# Antibody Fv design against a Nonomuraea Ig-like domain

The site on this Ig-like domain-containing protein from Nonomuraea posed a problem of mixed chemistry. Its strands placed arginines and glutamates among small polar and aromatic residues, while its loops added exposed leucines. A binder had to cover the nonpolar parts while accommodating charges of both signs.

Target sequence: MVGWCIAVLGAAMLAAPSTQAAGGYICVTGEFSQGRVSAENCAGNGLRDVTVIIWYGDAGTYTCRNATFYPLASHLEATGCAV

Starting Fv: VH: EVQLQESGPSLVKPSQTLSLTCSVTGDSISSKLWSWIRKFPGNKLEYMGYISYSGNTYYHPSLKSRISITRDTSKNQHYLQLSSVTTEDTATYYCANSEFDYWGEGTLVTVSA VL: DIVLTQSPATLSVTPGDSVSLSCRASQSVDNNLHWYQQKSHESPRLLIKYEDERHSGIPSRFSGSGSGTDFTLSINSVETEDFGMYFCQQIYTDFHTFGGGTKLEIK

Predicted complex (target, then binder):
């Protein structure tokens, strides 16, 4: 999945261009602790000021200052994150 | 606080398999990505590969035929095996967390006949 | 692989001097570049992450700048504890690569 969407309702927010849409990820699982997100089965793009949506685990929508994406693992590490 | 510690033999003979353990405390290895890096004499650092939180492994192509990274989540350890070593594999071996803010102390492995 | 070229290879300075260390990438790595210090017999110490963000506990005399392909680590007023090796690392691809290092030594 390239780009990100909010699929909570399966509606017009799927590819939302939100005010934070510089880049983003949708991840199946993830953890949030002390401003850090570690997430798996992610699809998306962006390295700065990204929106990260986690479906399971520490589910929610996060805004993060920096991100490192591991395309082979589909794994995301992000920092400077807030709910 | 996260702590990492490498362990294993310091001397390995050519053609043998180098085997190292990374022991992690203060975090779960099944929640994050973990990396192996080595530093050759002359201060050259090489990223060897990683294991994802789900246990999938990814290896640098130059090592792909010789490297294996595995884990034991019940012991909170991950392991490096490098087969068919030569003297060119003499290096200090490190494990590190996904953010690279925690590194093990490193372990020097000398490959010598 | 993305090649990181660090220069100079050795930088000889007197404590109190201000210095700049260069890291040049063979292609853009955006802000996905880290800087490390490594002293003899120690593991690497993360100094600067994501080009310009100082890691927790790192003195303010260390700063990073650049973007894309040209990156600089600056040390304002070098202290005796700052001598050692400095490495850059790109984290833009799955197989992160390191620069060859700059040795900061006492003149």
């Amino acid at each position: 999945m390239v780009g990100w969407c909010i699929a909570v309702l399966g509606a017009a927010m799927l590819a939302a261009p939100s005010t934070q849409a510089a880049g983003g990820y949708i991840c199946v699982t993830g953890e949030f602790s002390q401003g850090r997100v570690s997430a798996e089965n992610c699809a998306g793009n962006g390295l700065r000021d990204v929106t990260v949506i986690i479906w399971y685990g520490d589910a929610g929508t996060y805004t993060c200052r920096n991100a490192t994406f591991y395309p082979l693992a589909s794994h995301l590490e992000a920092t400077g994150c807030a709910v | 606080e996260v702590q990492l510690q490498e362990s294993g033999p310091s001397l390995v003979k050519p053609s043998q398999t180098l085997s190292l353990t990374c022991s992690v405390t203060g975090d779960s290895i099944s929640s994050k990505l973990w990396s192996w890096i080595r530093k050759f004499p002359g201060n050259k650092l090489e990223y060897m590969g990683y294991i994802s939180y789900s246990g999938n492994t990814y290896y640098h192509p130059s090592l792909k035929s010789r490297i294996s990274i595995t884990r034991d989540t019940s012991k909170n350890q991950h392991y490096l095996q490098l087969s068919s070593v030569t003297t060119e594999d003499t290096a200090t071996y490190y494990c590190a967390n996904s953010e690279f803010d925690y590194w093990g102390e490193g372990t020097l492995v000398t490959v010598s006949a | 692989d993305i090649v990181l070229t660090q220069s100079p290879a050795t930088l000889s300075v007197t404590p109190g001097d201000s210095v700049s260390l260069s890291c040049r990438a063979s292609q853009s790595v955006d802000n996905n570049l880290h800087w490390y210090q490594q002293k003899s017999h120690e593991s690497p110490r993360l100094l600067i992450k994501y080009e310009d963000e100082r890691h927790s506990g790192i003195p303010s005399r260390f700063s990073g700048s650049g973007s894309g392909t040209d990156f600089t680590l600056s040390i304002n007023s070098v202290e005796t504890e700052d001598f050692g090796m400095y490495f850059c690392q790109q984290i833009y691809t799955d197989f992160h690569t390191f620069g060859g290092g700059t040795k900061l030594e006492i003149k």

All structures and binding effects described here came from computation, not measurement. HC and LC denote the antibody's heavy and light chains, and residues without either label belong to the target. Numbering runs sequentially along each chain and follows no antibody scheme.

In the starting model, the HC lay against target Tyr70, Leu72, Ala73 and His75 and made polar contacts with Arg36, Ser38, Glu40 and Glu77. The LC covered Leu47, Arg48 and the stretch from Arg65 to Leu72. Each trial was made on the running best and compared with it.

Trial 1. HC Leu33Asn/Tyr50Met was expected to hurt badly. HC Leu33 had rested against target Tyr70 and His75, and HC Tyr50 against Tyr70 and Ala73. The variant could not be placed reliably on the target. A polar amide and a flexible chain probably made a poorer cover for Tyr70 than the original leucine and ring.

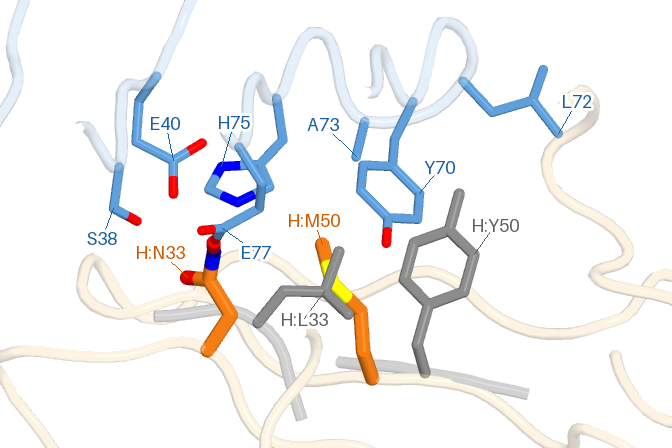
HC Leu33Asn/Tyr50Met near target Tyr70, Ala73 and His75, with old side chains in gray, new ones in orange and target residues in blue. Throughout, dashed lines are the polar contacts of just the one model drawn; the discussion ignores those that don't recur across predictions.

Trial 2. HC Ile29Leu with LC Asn31His came out ahead in the prediction and became the running best. HC position 29 had no consistent target contact in either form. LC His31 gave up the asparagine's hydrogen bond to Asn66 and formed one to Arg48, which it still lay against. LC Asn32 and LC Tyr50 gained hydrogen bonds to Ala67 and Arg48 respectively, while LC Glu53 lost its salt bridge to Arg65 and LC Asp94 its bond to the Leu72 backbone. Better pairing around Arg48 may explain the gain, though neither change was tested alone.

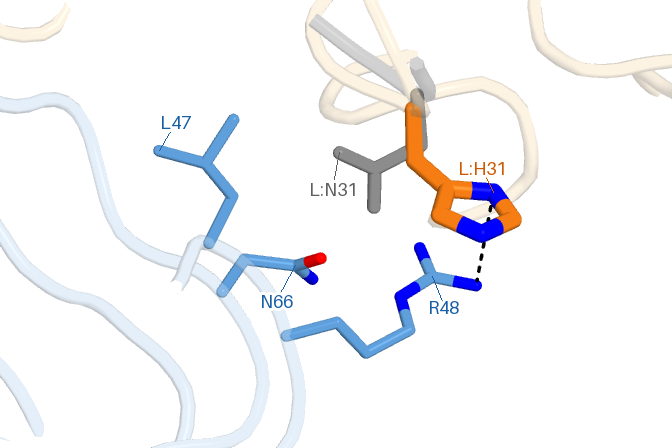
LC Asn31His beside target Leu47, Arg48 and Asn66.

Trial 3. HC Tyr53Asn with LC Tyr92Glu was computed to be strongly unfavorable. The HC tyrosine had leaned on target Glu40 and the LC tyrosine on Leu47, and without them no dependable binding mode emerged. Both changes removed broad contact surfaces, and a carboxylate would be a poor neighbor for leucine.

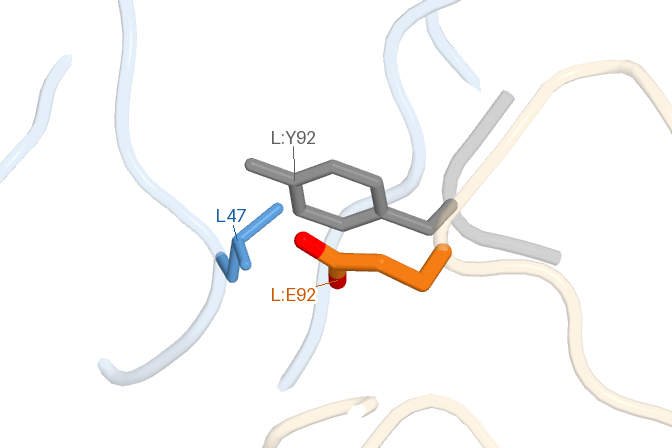
LC Tyr92Glu next to target Leu47.

Trial 4. HC Asp101Glu with LC Glu53Leu fell far behind in the prediction. HC Asp101 had formed a salt bridge with Arg36, and LC Glu53 a hydrogen bond with Asn66. The new complex was too uncertain to read. Leucine could not have kept the hydrogen bond, and the longer acid may have fitted Arg36 less well.

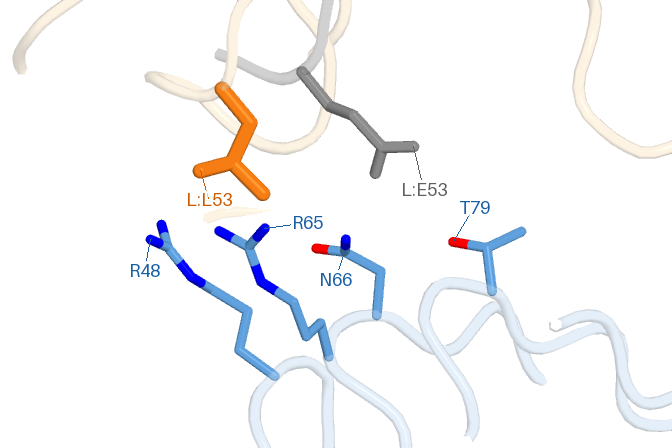
LC Glu53Leu among target Arg48, Arg65, Asn66 and Thr79.

Trial 5. HC Tyr50Asn with LC Asn32Glu was expected to hurt severely, and the model settled on no clear arrangement. HC Tyr50 had covered Tyr70 and Ala73, while LC Asn32 had hydrogen-bonded to the Ala67 backbone. Losing the ring probably cost packing, and glutamate, unlike an amide, cannot donate a hydrogen bond to a backbone carbonyl.

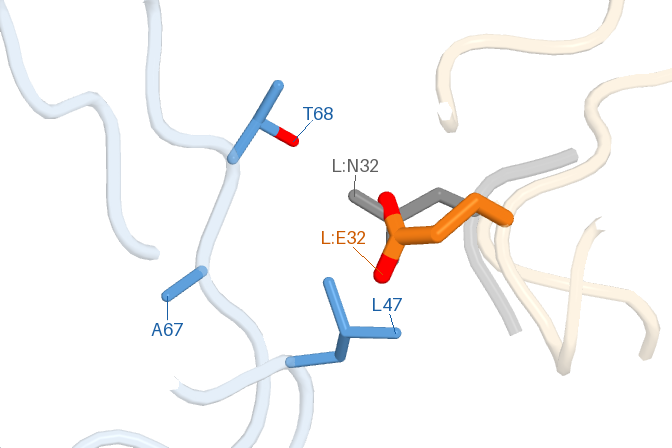
LC Asn32Glu near target Leu47, Ala67 and Thr68.

Trial 6. For LC Asp30Tyr/Asn32Ile, the computed effect was very unfavorable. LC Asp30 had touched Leu47, and isoleucine could not reproduce the bond from LC Asn32 to the Ala67 backbone. Extra nonpolar bulk near Leu47 apparently did not compensate, although the variant's position was too doubtful to show why.

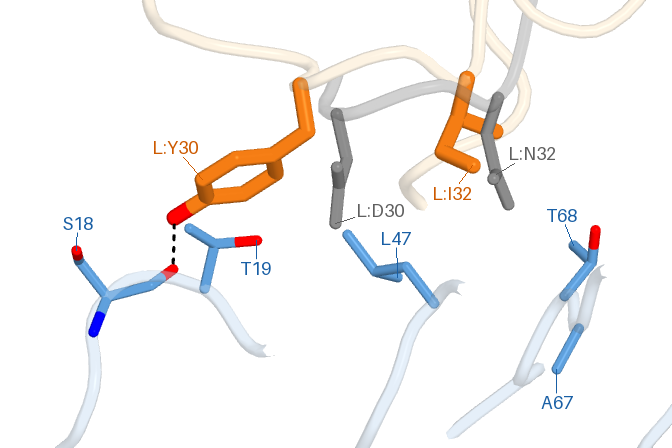
LC Asp30Tyr/Asn32Ile with target Leu47, Ala67 and Thr68.

Trial 7. HC Tyr58Lys with LC Asp94Glu came out well behind in the prediction. HC Tyr58 had lain against Leu72 and Ala73, and LC Asp94 against Tyr70 and Leu72. No trustworthy complex resulted. Longer charged side chains may have suited this largely nonpolar loop poorly.

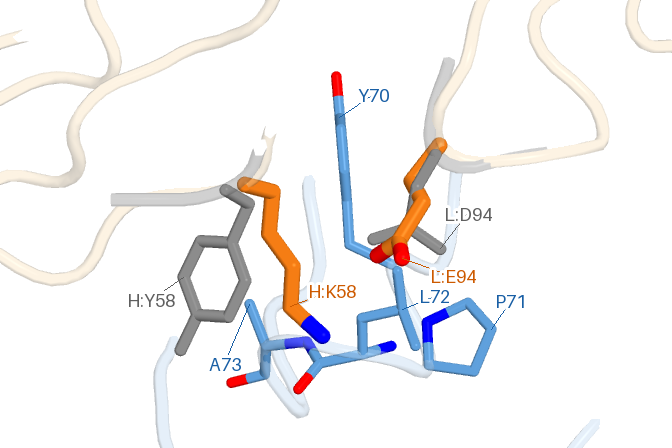
LC Asp94Glu and HC Tyr58Lys, laid onto the earlier design's pose, beside target Tyr70, Pro71, Leu72 and Ala73.

Trial 8. HC Lys32Ser/Glu99Phe was computed to be favorable and was carried forward. HC position 32 only grazed the target, at Glu31 before and Ser38 after. HC Glu99 had touched Arg36 but also sat close to the like charge of Glu77, whereas HC Phe99 spread across Arg36, Ser38, Glu77 and Thr79. The ring plausibly relieved repulsion while covering the arginine's flat guanidinium group, though the serine's share remained unknown.

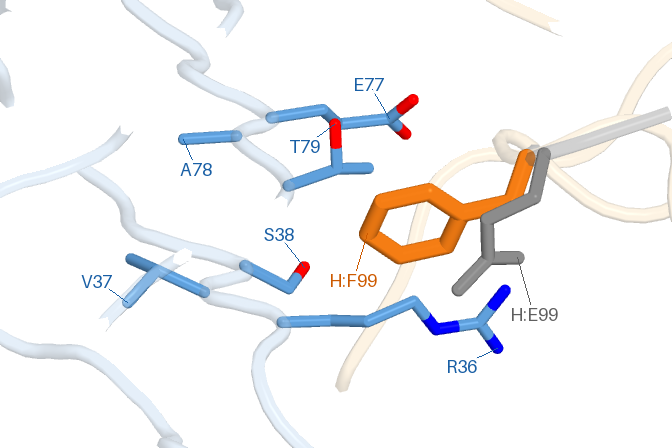
HC Glu99Phe over target Arg36, Ser38, Glu77 and Thr79.

Trial 9. LC His31Tyr/Tyr92Asn was expected to hurt considerably. LC Tyr31 stayed against Arg48 as the histidine had, but LC Asn92 lost the tyrosine's contact with Leu47. LC Tyr50 picked up contact with Thr68, and LC Asn32 lost its bond to the Ala67 backbone. Uncovering Leu47 was a likely cost, consistent with trial 3.

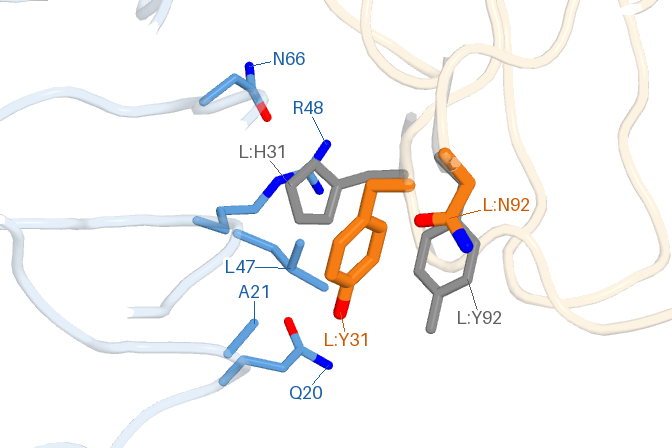
LC His31Tyr/Tyr92Asn near target Leu47, Arg48 and Asn66.

Trial 10. The prediction put HC Tyr50Phe/Phe99Ser far behind. HC Phe50 kept the contact with Tyr70 and also reached Ala73. HC Ser99 hydrogen-bonded to Arg36 but abandoned the broad surface that phenylalanine had covered. HC Leu29 and HC Ser30 gained contacts with Glu31, while HC Tyr53 stopped leaning on Glu40. Lost coverage at HC position 99 seemed the likelier cause, but the missing hydroxyl at HC position 50 could also have mattered.

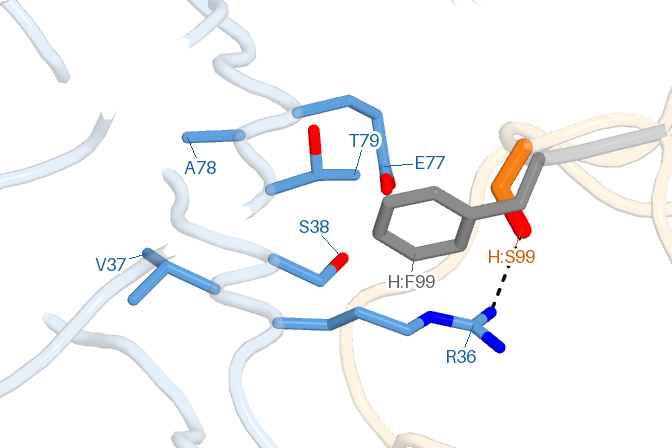
HC Phe99Ser facing target Arg36, Ser38, Glu77 and Thr79.

Trial 11. HC Ser31Thr with LC Tyr50Arg was computed to be highly unfavorable. HC Thr31 made a backbone hydrogen bond to Ser38, which the serine had only brushed. LC Arg50 kept the tyrosine's bonds to Arg48 and Thr68, touched Leu47 and bonded to the Ala67 backbone, but no longer packed against Ala67 or Thr79. LC His31 lost contact with Arg48, and LC Asn32 its bond to Ala67. The added hydrogen bonds perhaps could not offset losing the ring and placing positive charge near Arg48.

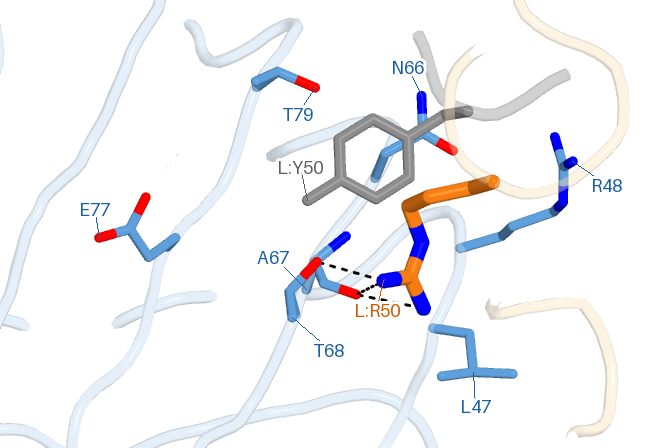
LC Tyr50Arg among target Leu47, Arg48, Asn66, Ala67, Thr68 and Thr79.

Trial 12. LC Tyr50Met/Asp52Leu was expected to hurt greatly and left the binding mode unresolved. LC Tyr50 had combined packing on Asn66, Ala67 and Thr79 with hydrogen bonds to Arg48 and Thr68. LC Asp52 had formed salt bridges with Arg48 and Arg65. Nonpolar replacements could supply neither the hydroxyl nor the charge, which probably left this polar patch unsatisfied.

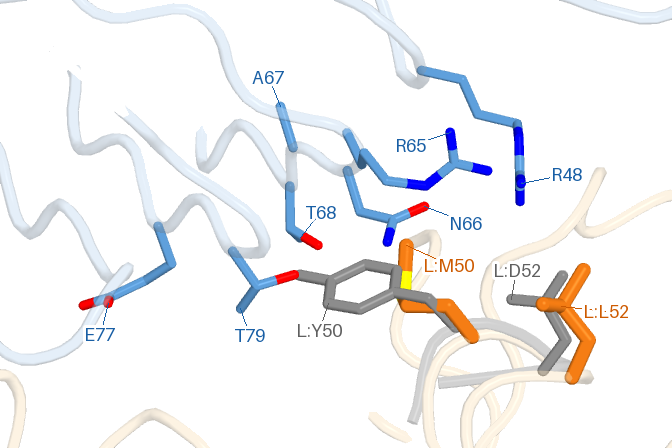
LC Tyr50Met/Asp52Leu near target Arg48, Arg65, Asn66, Ala67, Thr68 and Thr79.

Trial 13. LC Asp30Trp/Glu53His came out a long way behind in the prediction. LC Trp30 touched Leu47, as the aspartate had. LC His53 kept the hydrogen bond to Asn66 and lay against Arg65, but lost the glutamate's bond to Thr79. These modest shifts did not explain so large a drop, although removing acids near the target's arginines may have contributed.

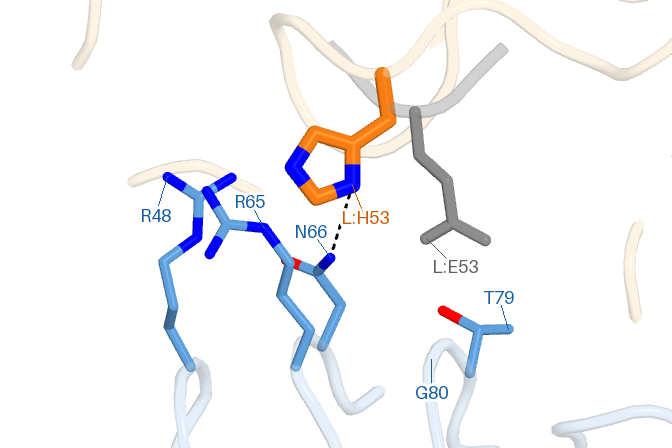
LC Glu53His beside target Arg65, Asn66 and Thr79.

Trial 14. HC Ser52Thr with LC Glu51Thr was expected to help and became the running best. HC Thr52 lightly touched Glu40 and His75 as well as Ala73, which the serine had skimmed. LC Thr51 lost the glutamate's salt bridge to Arg48 and made no lasting contact. LC Asp52 and LC Tyr50 also lost their links to Arg48, and the latter left Thr79. However, LC Glu53 regained its salt bridge to Arg65 and LC Asp94 its bond to the Leu72 backbone. The Fv may have seated better overall, but this exchange of contacts gave no clear explanation.

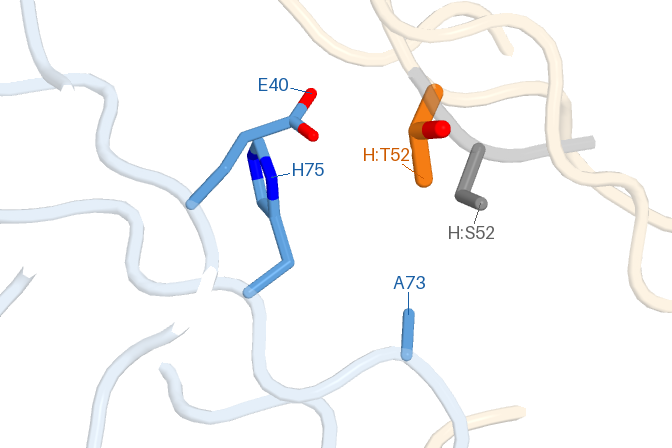
HC Ser52Thr near target Glu40, Ala73 and His75.

Trial 15. HC Thr52Tyr with LC Asp94Tyr was computed to be markedly unfavorable. HC Tyr52 hydrogen-bonded to Glu40 and packed against Ala73 and His75. LC Tyr94 added Pro71 to its contacts with Tyr70 and Leu72 but lost the bond to the Leu72 backbone. Despite some gains elsewhere, HC Tyr50 and HC Tyr58 lost contact with Ala73, and HC Ser98 stopped packing against Glu77. The new rings may have crowded out established contacts.

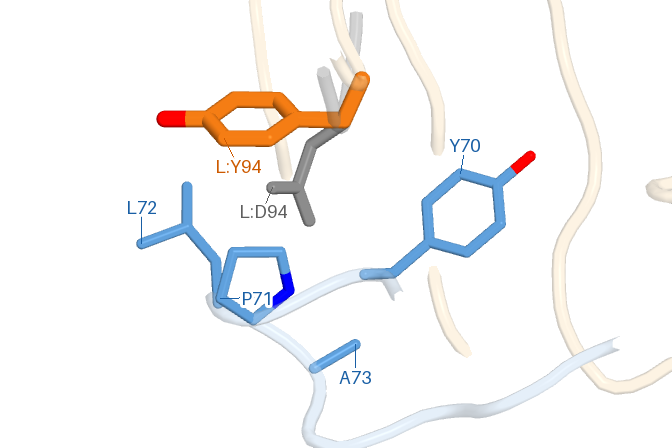
LC Asp94Tyr against target Tyr70, Pro71, Leu72 and Ala73.

Trial 16. HC Phe99Trp with LC Tyr50His came out behind in the prediction. HC Trp99 retained Arg36, Glu77 and Thr79 and added Ala78. LC His50 still touched Asn66 but lost the tyrosine's packing against Ala67 and its hydrogen bond to Thr68. The smaller ring's shorter reach was the likelier cause, so the value of tryptophan alone stayed open.

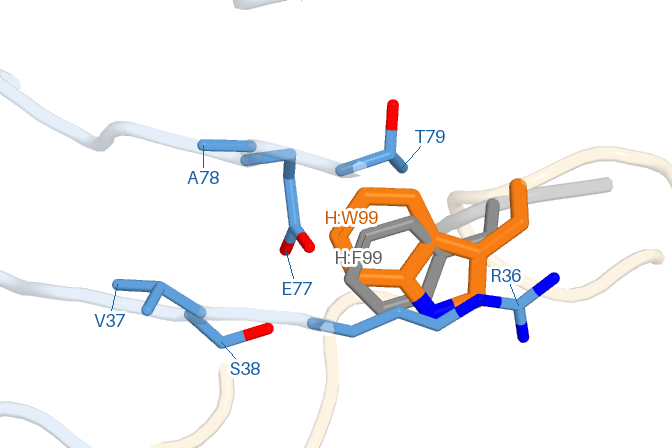
HC Phe99Trp over target Arg36, Glu77, Ala78 and Thr79.

The best design overall came from trial 14 and carried HC Ile29Leu/Lys32Ser/Ser52Thr/Glu99Phe with LC Asn31His/Glu51Thr. It came out far ahead of the start in the prediction, with a confidently modelled interface.

Final Fv: VH: EVQLQESGPSLVKPSQTLSLTCSVTGDSLSSSLWSWIRKFPGNKLEYMGYITYSGNTYYHPSLKSRISITRDTSKNQHYLQLSSVTTEDTATYYCANSFFDYWGEGTLVTVSA VL: DIVLTQSPATLSVTPGDSVSLSCRASQSVDHNLHWYQQKSHESPRLLIKYTDERHSGIPSRFSGSGSGTDFTLSINSVETEDFGMYFCQQIYTDFHTFGGGTKLEIK

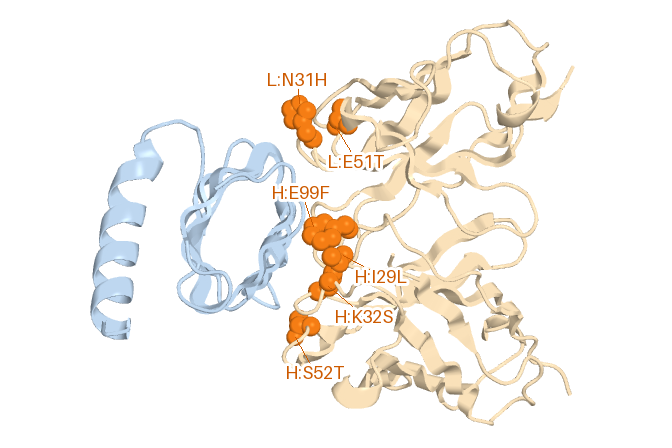
The final complex, with the target in pale blue, the binder in pale orange and side chains that differ from the start as orange spheres.

Because changes came in pairs, preferences at single positions remained inferences. The predictions favored aromatic or aliphatic cover for the target's nonpolar surfaces: HC Leu33, HC Tyr50 and HC Tyr58 over the region from Tyr70 to His75, and LC Tyr92 on Leu47. They also favored an uncharged ring at HC position 99, spanning Arg36, Glu77 and Thr79, and tyrosine at LC position 50, packing against Asn66 and Ala67 while bonding to Thr68.

The preferred polar partners were HC Asp101 for Arg36, LC Glu53 for Arg65 and Asn66, and LC His31 beside Arg48. The short side chains of LC Asn32 and LC Asp94 suited the backbone at Ala67 and Leu72, while HC Tyr53 and HC Ser54 bonded to Glu40. The predictions argued against an acid beside Glu77, positive charge near Arg48, small or charged replacements for the contacting rings, and added bulk that displaced neighboring contacts.